Student: What is the starting design, and how does it sit?

Tutor: It is a nanobody against nucleoside diphosphate kinase regulator. All structures and binding effects here are inferred by computation, not observed.

Student: The target sequence is: MATLPSIIINRLDAERLERLIDRVAATDRQVAEQLEDELERAEVVEPHEVPADIVSMNSRVEFTDLTRQQTLMRTLVYPHALPGQQDGLSVLAPLGAALLGLKVGSLIEWRLPDGSLHEVRIEALHYQPESAGDLHR

The starting binder, numbered sequentially, is: QVQLAESGGGLVQPGGSLRLSCSASGGTSGIYFAGWYRQAPGKQRELVASIFFYLEDSTNYADSVKGRFTISRDNVEKRVYLEMNNLKPEDTAVYYCNAEAGYDHYWGQGTQVTVSS

Co-folded model of the target and the binder:
Amino acid sequence: MATLPSIIINRLDAERLERLIDRVAATDRQVAEQLEDELERAEVVEPHEVPADIVSMNSRVEFTDLTRQQTLMRTLVYPHALPGQQDGLSVLAPLGAALLGLKVGSLIEWRLPDGSLHEVRIEALHYQPESAGDLHR
Amino acid sequence: QVQLAESGGGLVQPGGSLRLSCSASGGTSGIYFAGWYRQAPGKQRELVASIFFYLEDSTNYADSVKGRFTISRDNVEKRVYLEMNNLKPEDTAVYYCNAEAGYDHYWGQGTQVTVSS
Repeated sequence: MATLPSIIINRLDAERLERLIDRVAATDRQVAEQLEDELERAEVVEPHEVPADIVSMNSRVEFTDLTRQQTLMRTLVYPHALPGQQDGLSVLAPLGAALLGLKVGSLIEWRLPDGSLHEVRIEALHYQPESAGDLHR
Repeated sequence: QVQLAESGGGLVQPGGSLRLSCSASGGTSGIYFAGWYRQAPGKQRELVASIFFYLEDSTNYADSVKGRFTISRDNVEKRVYLEMNNLKPEDTAVYYCNAEAGYDHYWGQGTQVTVSS
């Protein structure tokens, strides 16, 4: 019922995410559907055109779970980078998908694995590849 | 919430085999990623193998175990297995199951694997 926020994704990541979605097993397509919906809504831009306050892949994101009253720092990663990454948040995780392409200050709702509904606010980006000049990352 | 339990550890001779199992209980529907870590005395915990529950061809292995260890999963029961073959004394460690759901990491209590004659 609620309208999803518009998002901005760089062209390289849009292509990578489309390929990633194709790898999701047919029996588990629910995982991919959130990302598909977000990509469908996305404004796709060149990497150098991504505003500095947009959560992009490989961004280090500070966010607050307002329901739990907890602030966390996570790097939004592709699956291949998640193993061994202590602060990693997979783009295939529902929260990871929900953060992608959103502006700092955005407020989103997210359902935890236990079924509870939490509100999350994006506080800051401590690294964004595009604004750091890492345009191919 | 999510609880992990390892089994299958033990004492085995060099060249032998063991199969570790990790079972999950609690809110398991949100688990999307799991793996095996190990920690030998005096060393840092290291990733051994990992897998995504619903992503094809998603296995990852430490170089030291490639070709000898195989990770696999049961998507329905959210179980993860580690088949360990051609075991070496260097594989002696406590093996931990790790799973990720939401933005949280969960760890089992560990199972001891000892490779010694």

Tutor: The binder's CDR1 rests on target Leu82, Pro83, Ser90 and Ala93. CDR2 meets target Arg23 to Ala25, Pro79 and Leu92, while CDR3 reaches target Phe63, Asp65 and Trp110. This design is our initial template, the best so far.

Student: What about Phe33→Tyr with Glu56→Arg? Phe33 packs against target Leu82 and Pro83; Glu56 hydrogen-bonds to target Arg23.

Tutor: The pair is predicted to be very harmful. No reliable pose emerges, and neither mutation can be blamed alone.

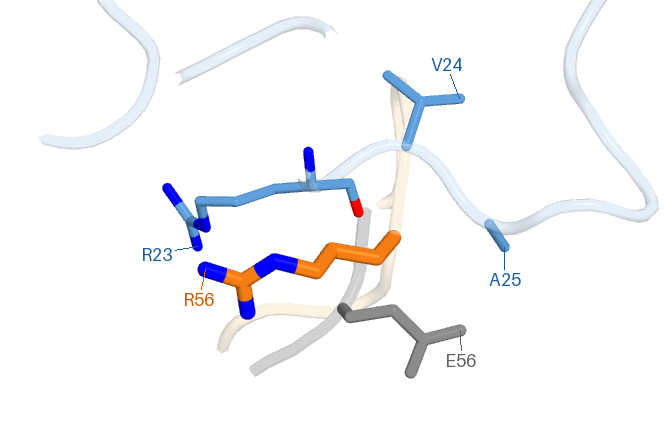
Glu56→Arg overlaid on the template's pose by target Arg23 to Ala25, with the old side chain gray, the new orange and the target blue. In every panel, a dashed line is a polar contact in that particular model; the text counts only contacts that most of the models share.

Student: Take Tyr32→Met, Phe33→Tyr, Ser50→Arg and Phe53→Ile. Tyr32 lies on target Ser90 and Ala93; Ser50 and Phe53 only graze the target.

Tutor: This is computed to be strongly unfavorable, with uncertain placement. Arginine may be too bulky beside target Pro83.

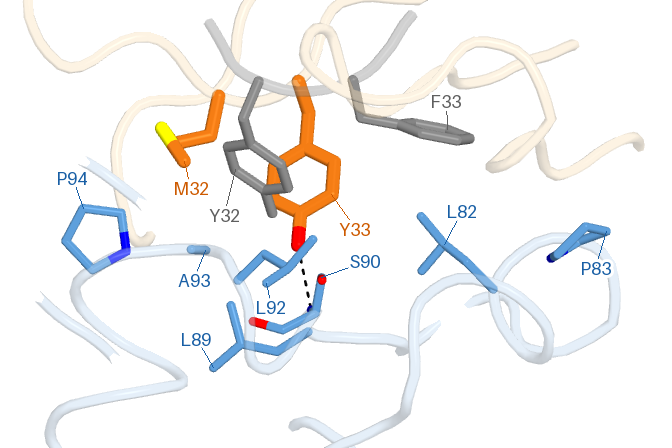
Tyr32→Met and Phe33→Tyr near target Leu82, Pro83 and Ser90.

Student: And Tyr54→Pro with Glu56→Arg? Tyr54 touches target Asp28 and Val31 and shares a backbone hydrogen bond with target Ala25.

Tutor: Together they are predicted to be very harmful. Without a dependable pose, contacts cannot explain why.

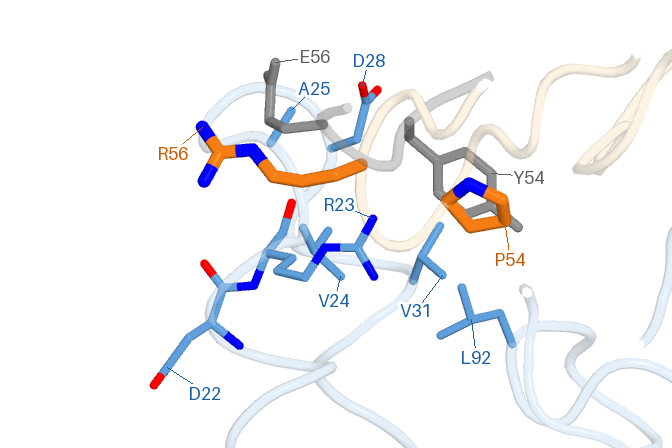
Tyr54→Pro and Glu56→Arg overlaid on the template's pose near target Ala25 and Asp28.

Student: Consider Ser29→Pro, Tyr32→Asp, Phe52→Arg and Tyr103→Lys. Phe52 covers target Pro79, Leu82 and Leu92. Tyr103 nestles among target Phe63, Leu72, Leu95 and Trp110, hydrogen-bonding to Asp65 and Arg68.

Tutor: They are computed to be highly unfavorable, with no settled pose. Three aromatics become charges, probably a poor match for these largely nonpolar surfaces.

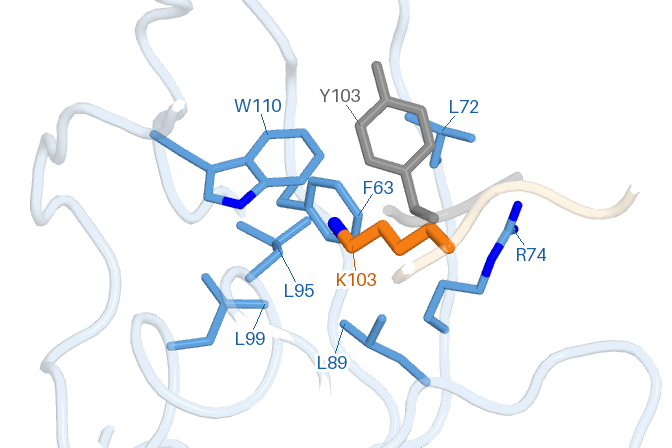
Tyr103→Lys overlaid on the template's pose near target Phe63 and Trp110.

Student: What of Tyr54→Leu, Leu55→Gln, Ser58→Asn and Tyr103→Trp? Leu55 fits among target Leu20, Arg23, Val24, Pro79 and Leu92; Ser58 has no steady contact.

Tutor: The set is predicted to be very harmful, and its placement is unclear. Glutamine may be too polar there, and tryptophan lacks tyrosine's hydroxyl.

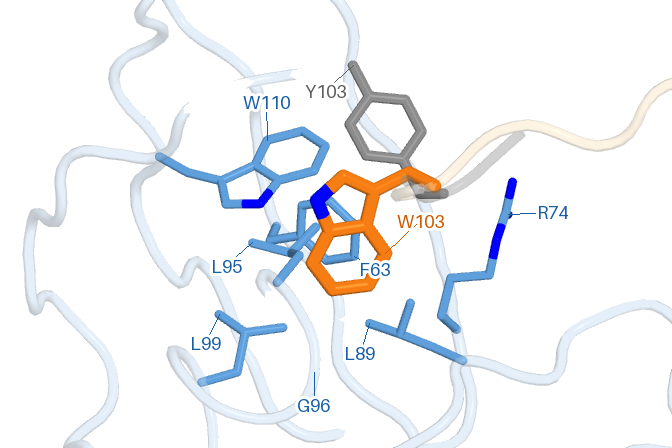
Tyr103→Trp overlaid on the template's pose near target Phe63 and Leu95.

Student: How about Phe52→Asp and Asp104→Arg? Asp104 forms a salt bridge with target Arg68.

Tutor: That is computed to be strongly unfavorable. No trustworthy pose results; repulsion between the two arginines is one possible cause.

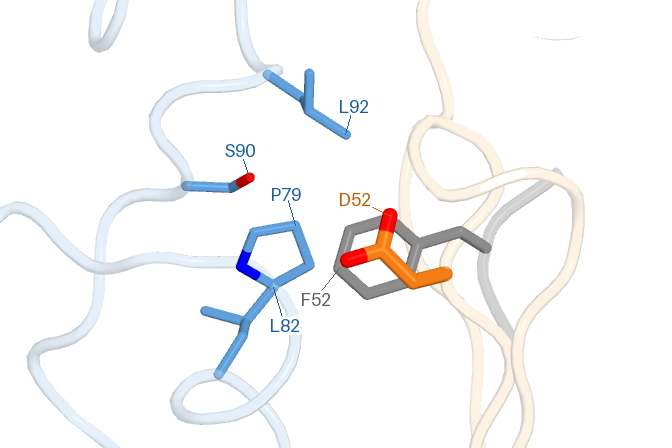
Phe52→Asp overlaid on the template's pose near target Pro79 and Leu82.

Student: Take Ser50→Ala, Phe52→Trp, Leu55→Ser and Ala101→Leu. Ala101 just brushes target Pro113.

Tutor: These are predicted to be very harmful, leaving the pose unresolved. Serine would probably underfill the space Leu55 occupies.

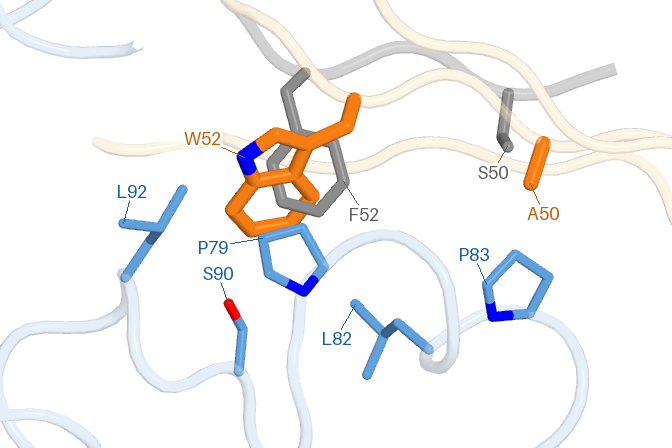
Phe52→Trp and Ser50→Ala near target Pro79, Leu82 and Pro83.

Student: And Gly30→Ser, Ser50→Ile, Tyr54→Phe and Ser58→Trp? Gly30 skims target Pro113, and Ser50 target Pro83.

Tutor: The variant is computed to be highly unfavorable. Three small residues grow, but without a reliable pose, crowding is only a guess.

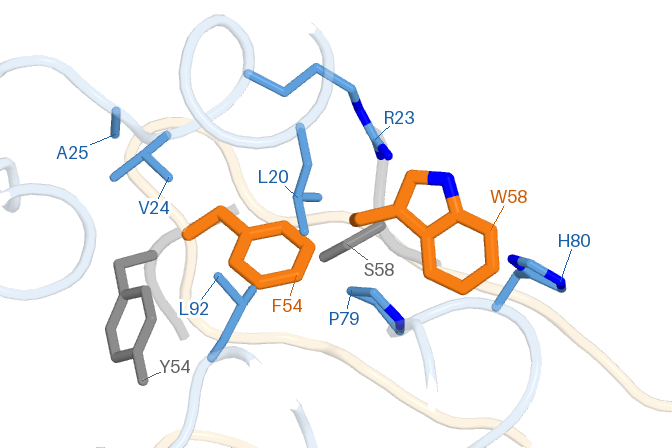
Tyr54→Phe and Ser58→Trp overlaid on the template's pose near target Val24 and Pro79.

Student: What about Phe52→Asn and Glu100→Asn? Both original residues lean on target Leu82.

Tutor: This pair is predicted to be helpful and becomes the template. Both asparagines touch the target only lightly, while binder His105 gains packing with target Asp87 and a hydrogen bond to the Gly88 backbone. Smaller side chains may let CDR3 settle differently.

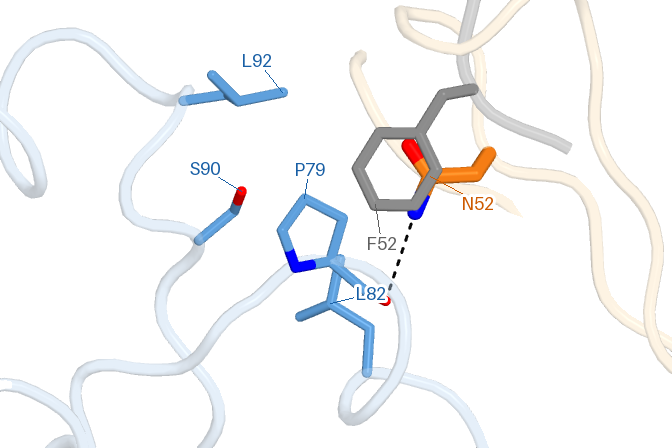
Phe52→Asn near target Pro79, Leu82 and Leu92.

Student: Consider Ser29→Gly, Tyr32→Pro, Tyr54→Phe and Gly102→Ala. Tyr32 now also touches target Leu82; Gly102 grazes target Leu89, Trp110 and Pro113.

Tutor: They are computed to be strongly unfavorable, with no dependable placement. Proline could distort CDR1 while removing its ring's packing.

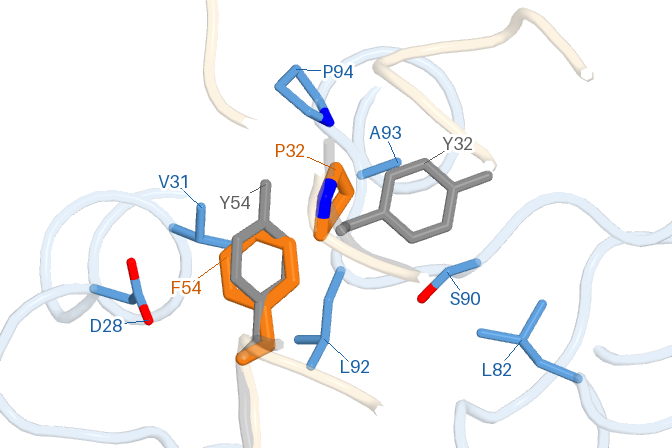
Tyr54→Phe and Tyr32→Pro overlaid on the template's pose near target Asp28 and Ser90.

Student: And Phe33→Trp, Tyr54→Gly, Gly102→Leu and Asp104→Ser? Asp104 still pairs with target Arg68.

Tutor: The combination is predicted to be very harmful. Its pose is uncertain, though added bulk at binder positions 33 and 102 might fit badly.

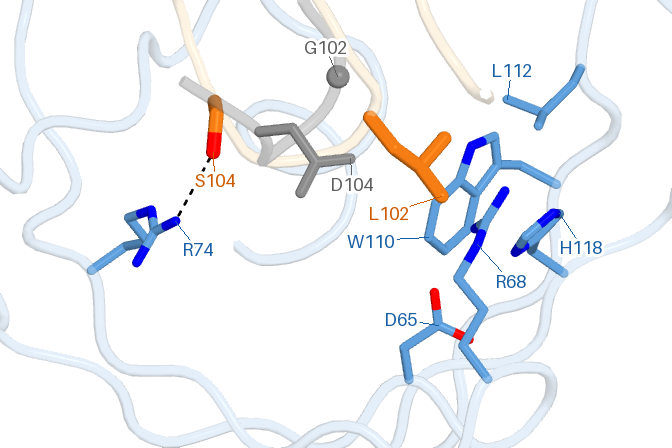
Gly102→Leu and Asp104→Ser near target Arg68, Arg74 and Trp110.

Student: Take Glu56→Arg and His105→Arg. Glu56 now only rests on target Ala25. His105 touches target Arg74 and Asp87 and bonds to the Gln86 and Gly88 backbones.

Tutor: This is computed to be favorable, so both enter the template. Arg56 hydrogen-bonds to the target backbone from Asp22 to Val24, and Arg105 keeps the Gln86 bond. Binder Tyr37 gains a bond to target Pro83's backbone and Asp104 a salt bridge to target Arg74, while Asn60 leaves Pro83. Arginine may suit exposed carbonyls, although Arg56 also appears in two earlier setbacks.

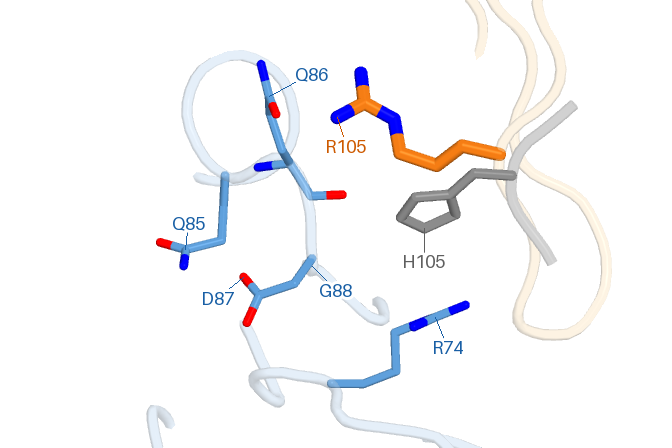
His105→Arg near target Gln86, Asp87 and Gly88.

Student: What of Tyr32→Lys, Tyr54→Phe, Gly102→Asp and Arg105→Lys? Tyr32 still covers target Ser90 and Ala93, and Tyr54 bonds to target Ala25.

Tutor: The set is predicted to be very harmful. Lys32 forms a salt bridge with target Asp28, and Asp102 bonds to target Leu95 and Trp110. However, Phe54 shifts and loses the Ala25 bond, and Leu55 leaves target Leu20, Arg23 and Val24. Displacing CDR2 probably outweighs the gains.

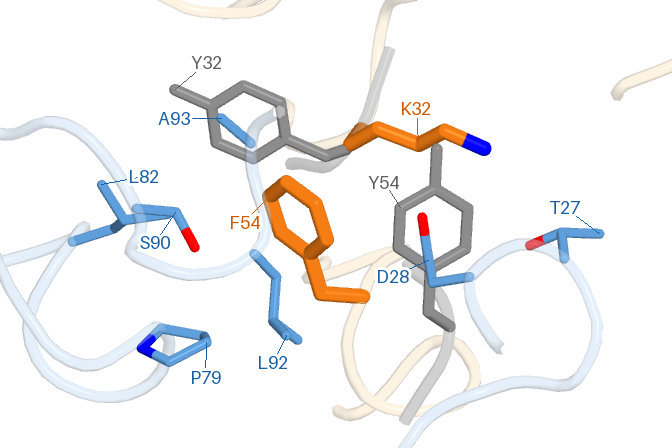
Tyr54→Phe and Tyr32→Lys near target Asp28, Ser90 and Leu92.

Student: And Phe33→Tyr, Tyr54→Phe, Arg56→Glu and Arg105→Gln? The arginines currently grip the target backbone around Arg23 and Gln86.

Tutor: That is computed to be strongly unfavorable. Tyr33 keeps its packing and Phe54 the bond to target Ala25, but Glu56 loses its backbone bonds and Gln105 its packing on target Gln86. Glutamate's side chain cannot donate to carbonyls, which may contribute.

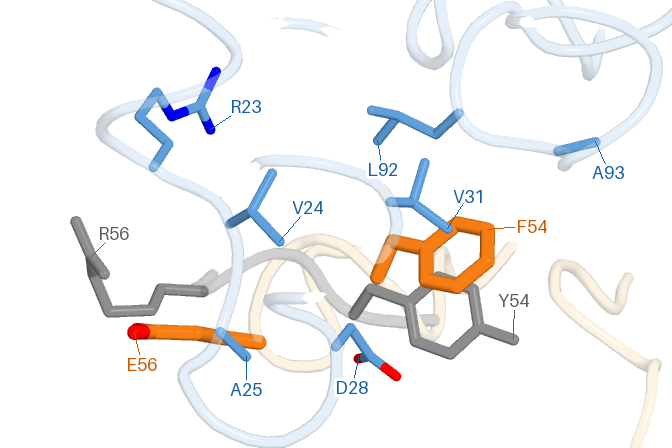
Tyr54→Phe and Arg56→Glu near target Arg23, Ala25 and Asp28.

Student: Consider Ser29→His, Asn52→Asp, Tyr54→Pro and Asp104→Ser. Ser29 skims target Pro113, Asn52 touches target Pro79, and Asp104 bridges target Arg68 and Arg74.

Tutor: They are predicted to be helpful, and all four join the template. Pro54 keeps the bond to target Ala25 and packs against Asp28 and Leu92. The other three make only faint contact, both salt bridges disappear, and Arg56 loses some bonds, so contacts explain little. Proline may stiffen CDR2, but it also appears in an earlier setback, so context seems to matter.

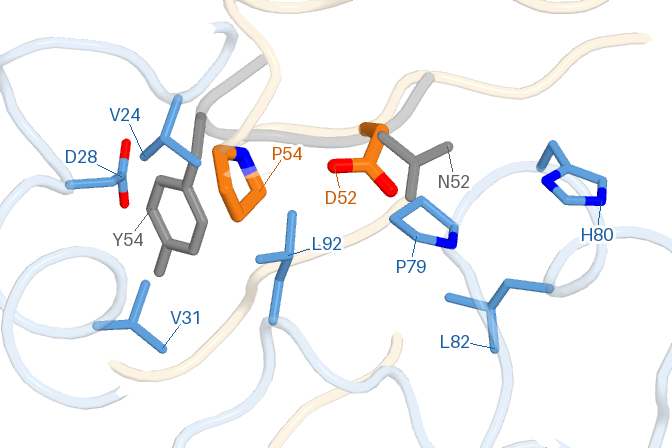
Tyr54→Pro and Asn52→Asp near target Asp28, Pro79 and Leu92.

Student: How about Phe53→Met and Leu55→Trp? Phe53 brushes target Asp28; Leu55 remains between target Leu20, Val24 and Leu92.

Tutor: The pair is computed to be highly unfavorable, with no settled pose. Tryptophan probably overfills that hollow.

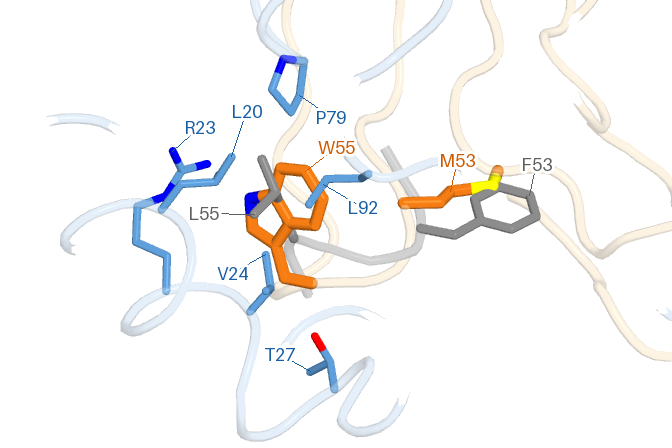
Leu55→Trp and Phe53→Met near target Leu20, Val24 and Leu92.

Student: And Phe33→Tyr with Tyr103→Glu? Phe33 still lies on target Pro83, and Tyr103 against target Phe63 and Trp110.

Tutor: This is predicted to be very harmful, with placement unresolved. Glutamate would likely bury a charge near target Asp65.

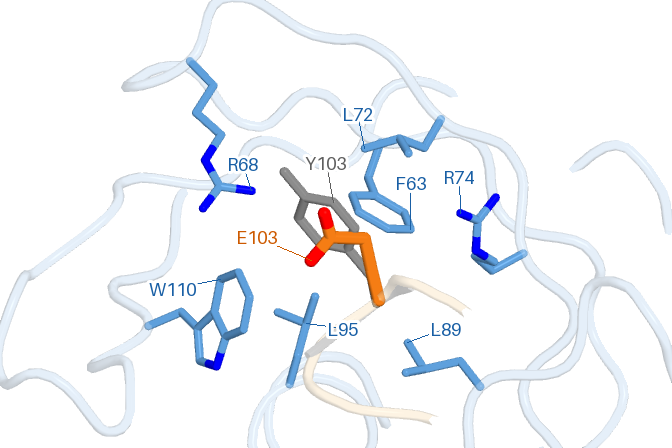
Tyr103→Glu overlaid on the template's pose near target Phe63, Leu72 and Trp110.

Student: Which design comes out best?

Tutor: The template carrying His29, Asp52, Pro54, Arg56, Asn100, Ser104 and Arg105. It is computed to be far more favorable than the start, with a confidently modelled interface.

Its sequence is: QVQLAESGGGLVQPGGSLRLSCSASGGTHGIYFAGWYRQAPGKQRELVASIDFPLRDSTNYADSVKGRFTISRDNVEKRVYLEMNNLKPEDTAVYYCNANAGYSRYWGQGTQVTVSS

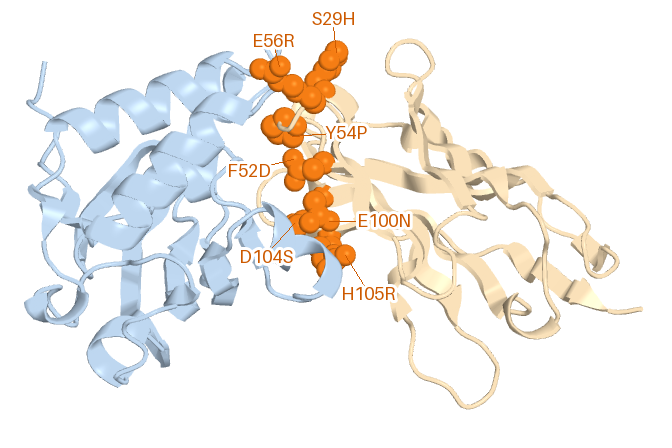
The final complex, with the target pale blue, the binder pale orange and side chains that differ from the start as orange spheres.

Student: What does this target want from a binder?

Tutor: The predictions favor Tyr103, offering a ring to target Phe63, Leu95 and Trp110 and hydrogen bonds to Asp65 and Arg68. They favor a medium hydrophobic side chain, Leu55, against target Leu20, Val24 and Leu92, and aromatic Tyr32 and Phe33 over target Ser90, Ala93, Leu82 and Pro83. Around these, they favor binder Pro54, Arg56, Tyr37 and Arg105 bonding to the target backbone, and a small polar residue at binder position 52, with no need for a salt bridge from 104.

Every variant replacing binder 32, 33, 55 or 103, or enlarging Gly102, fares much worse, so the predictions favor avoiding those changes. No mutation appears alone, however, so each preference remains an inference.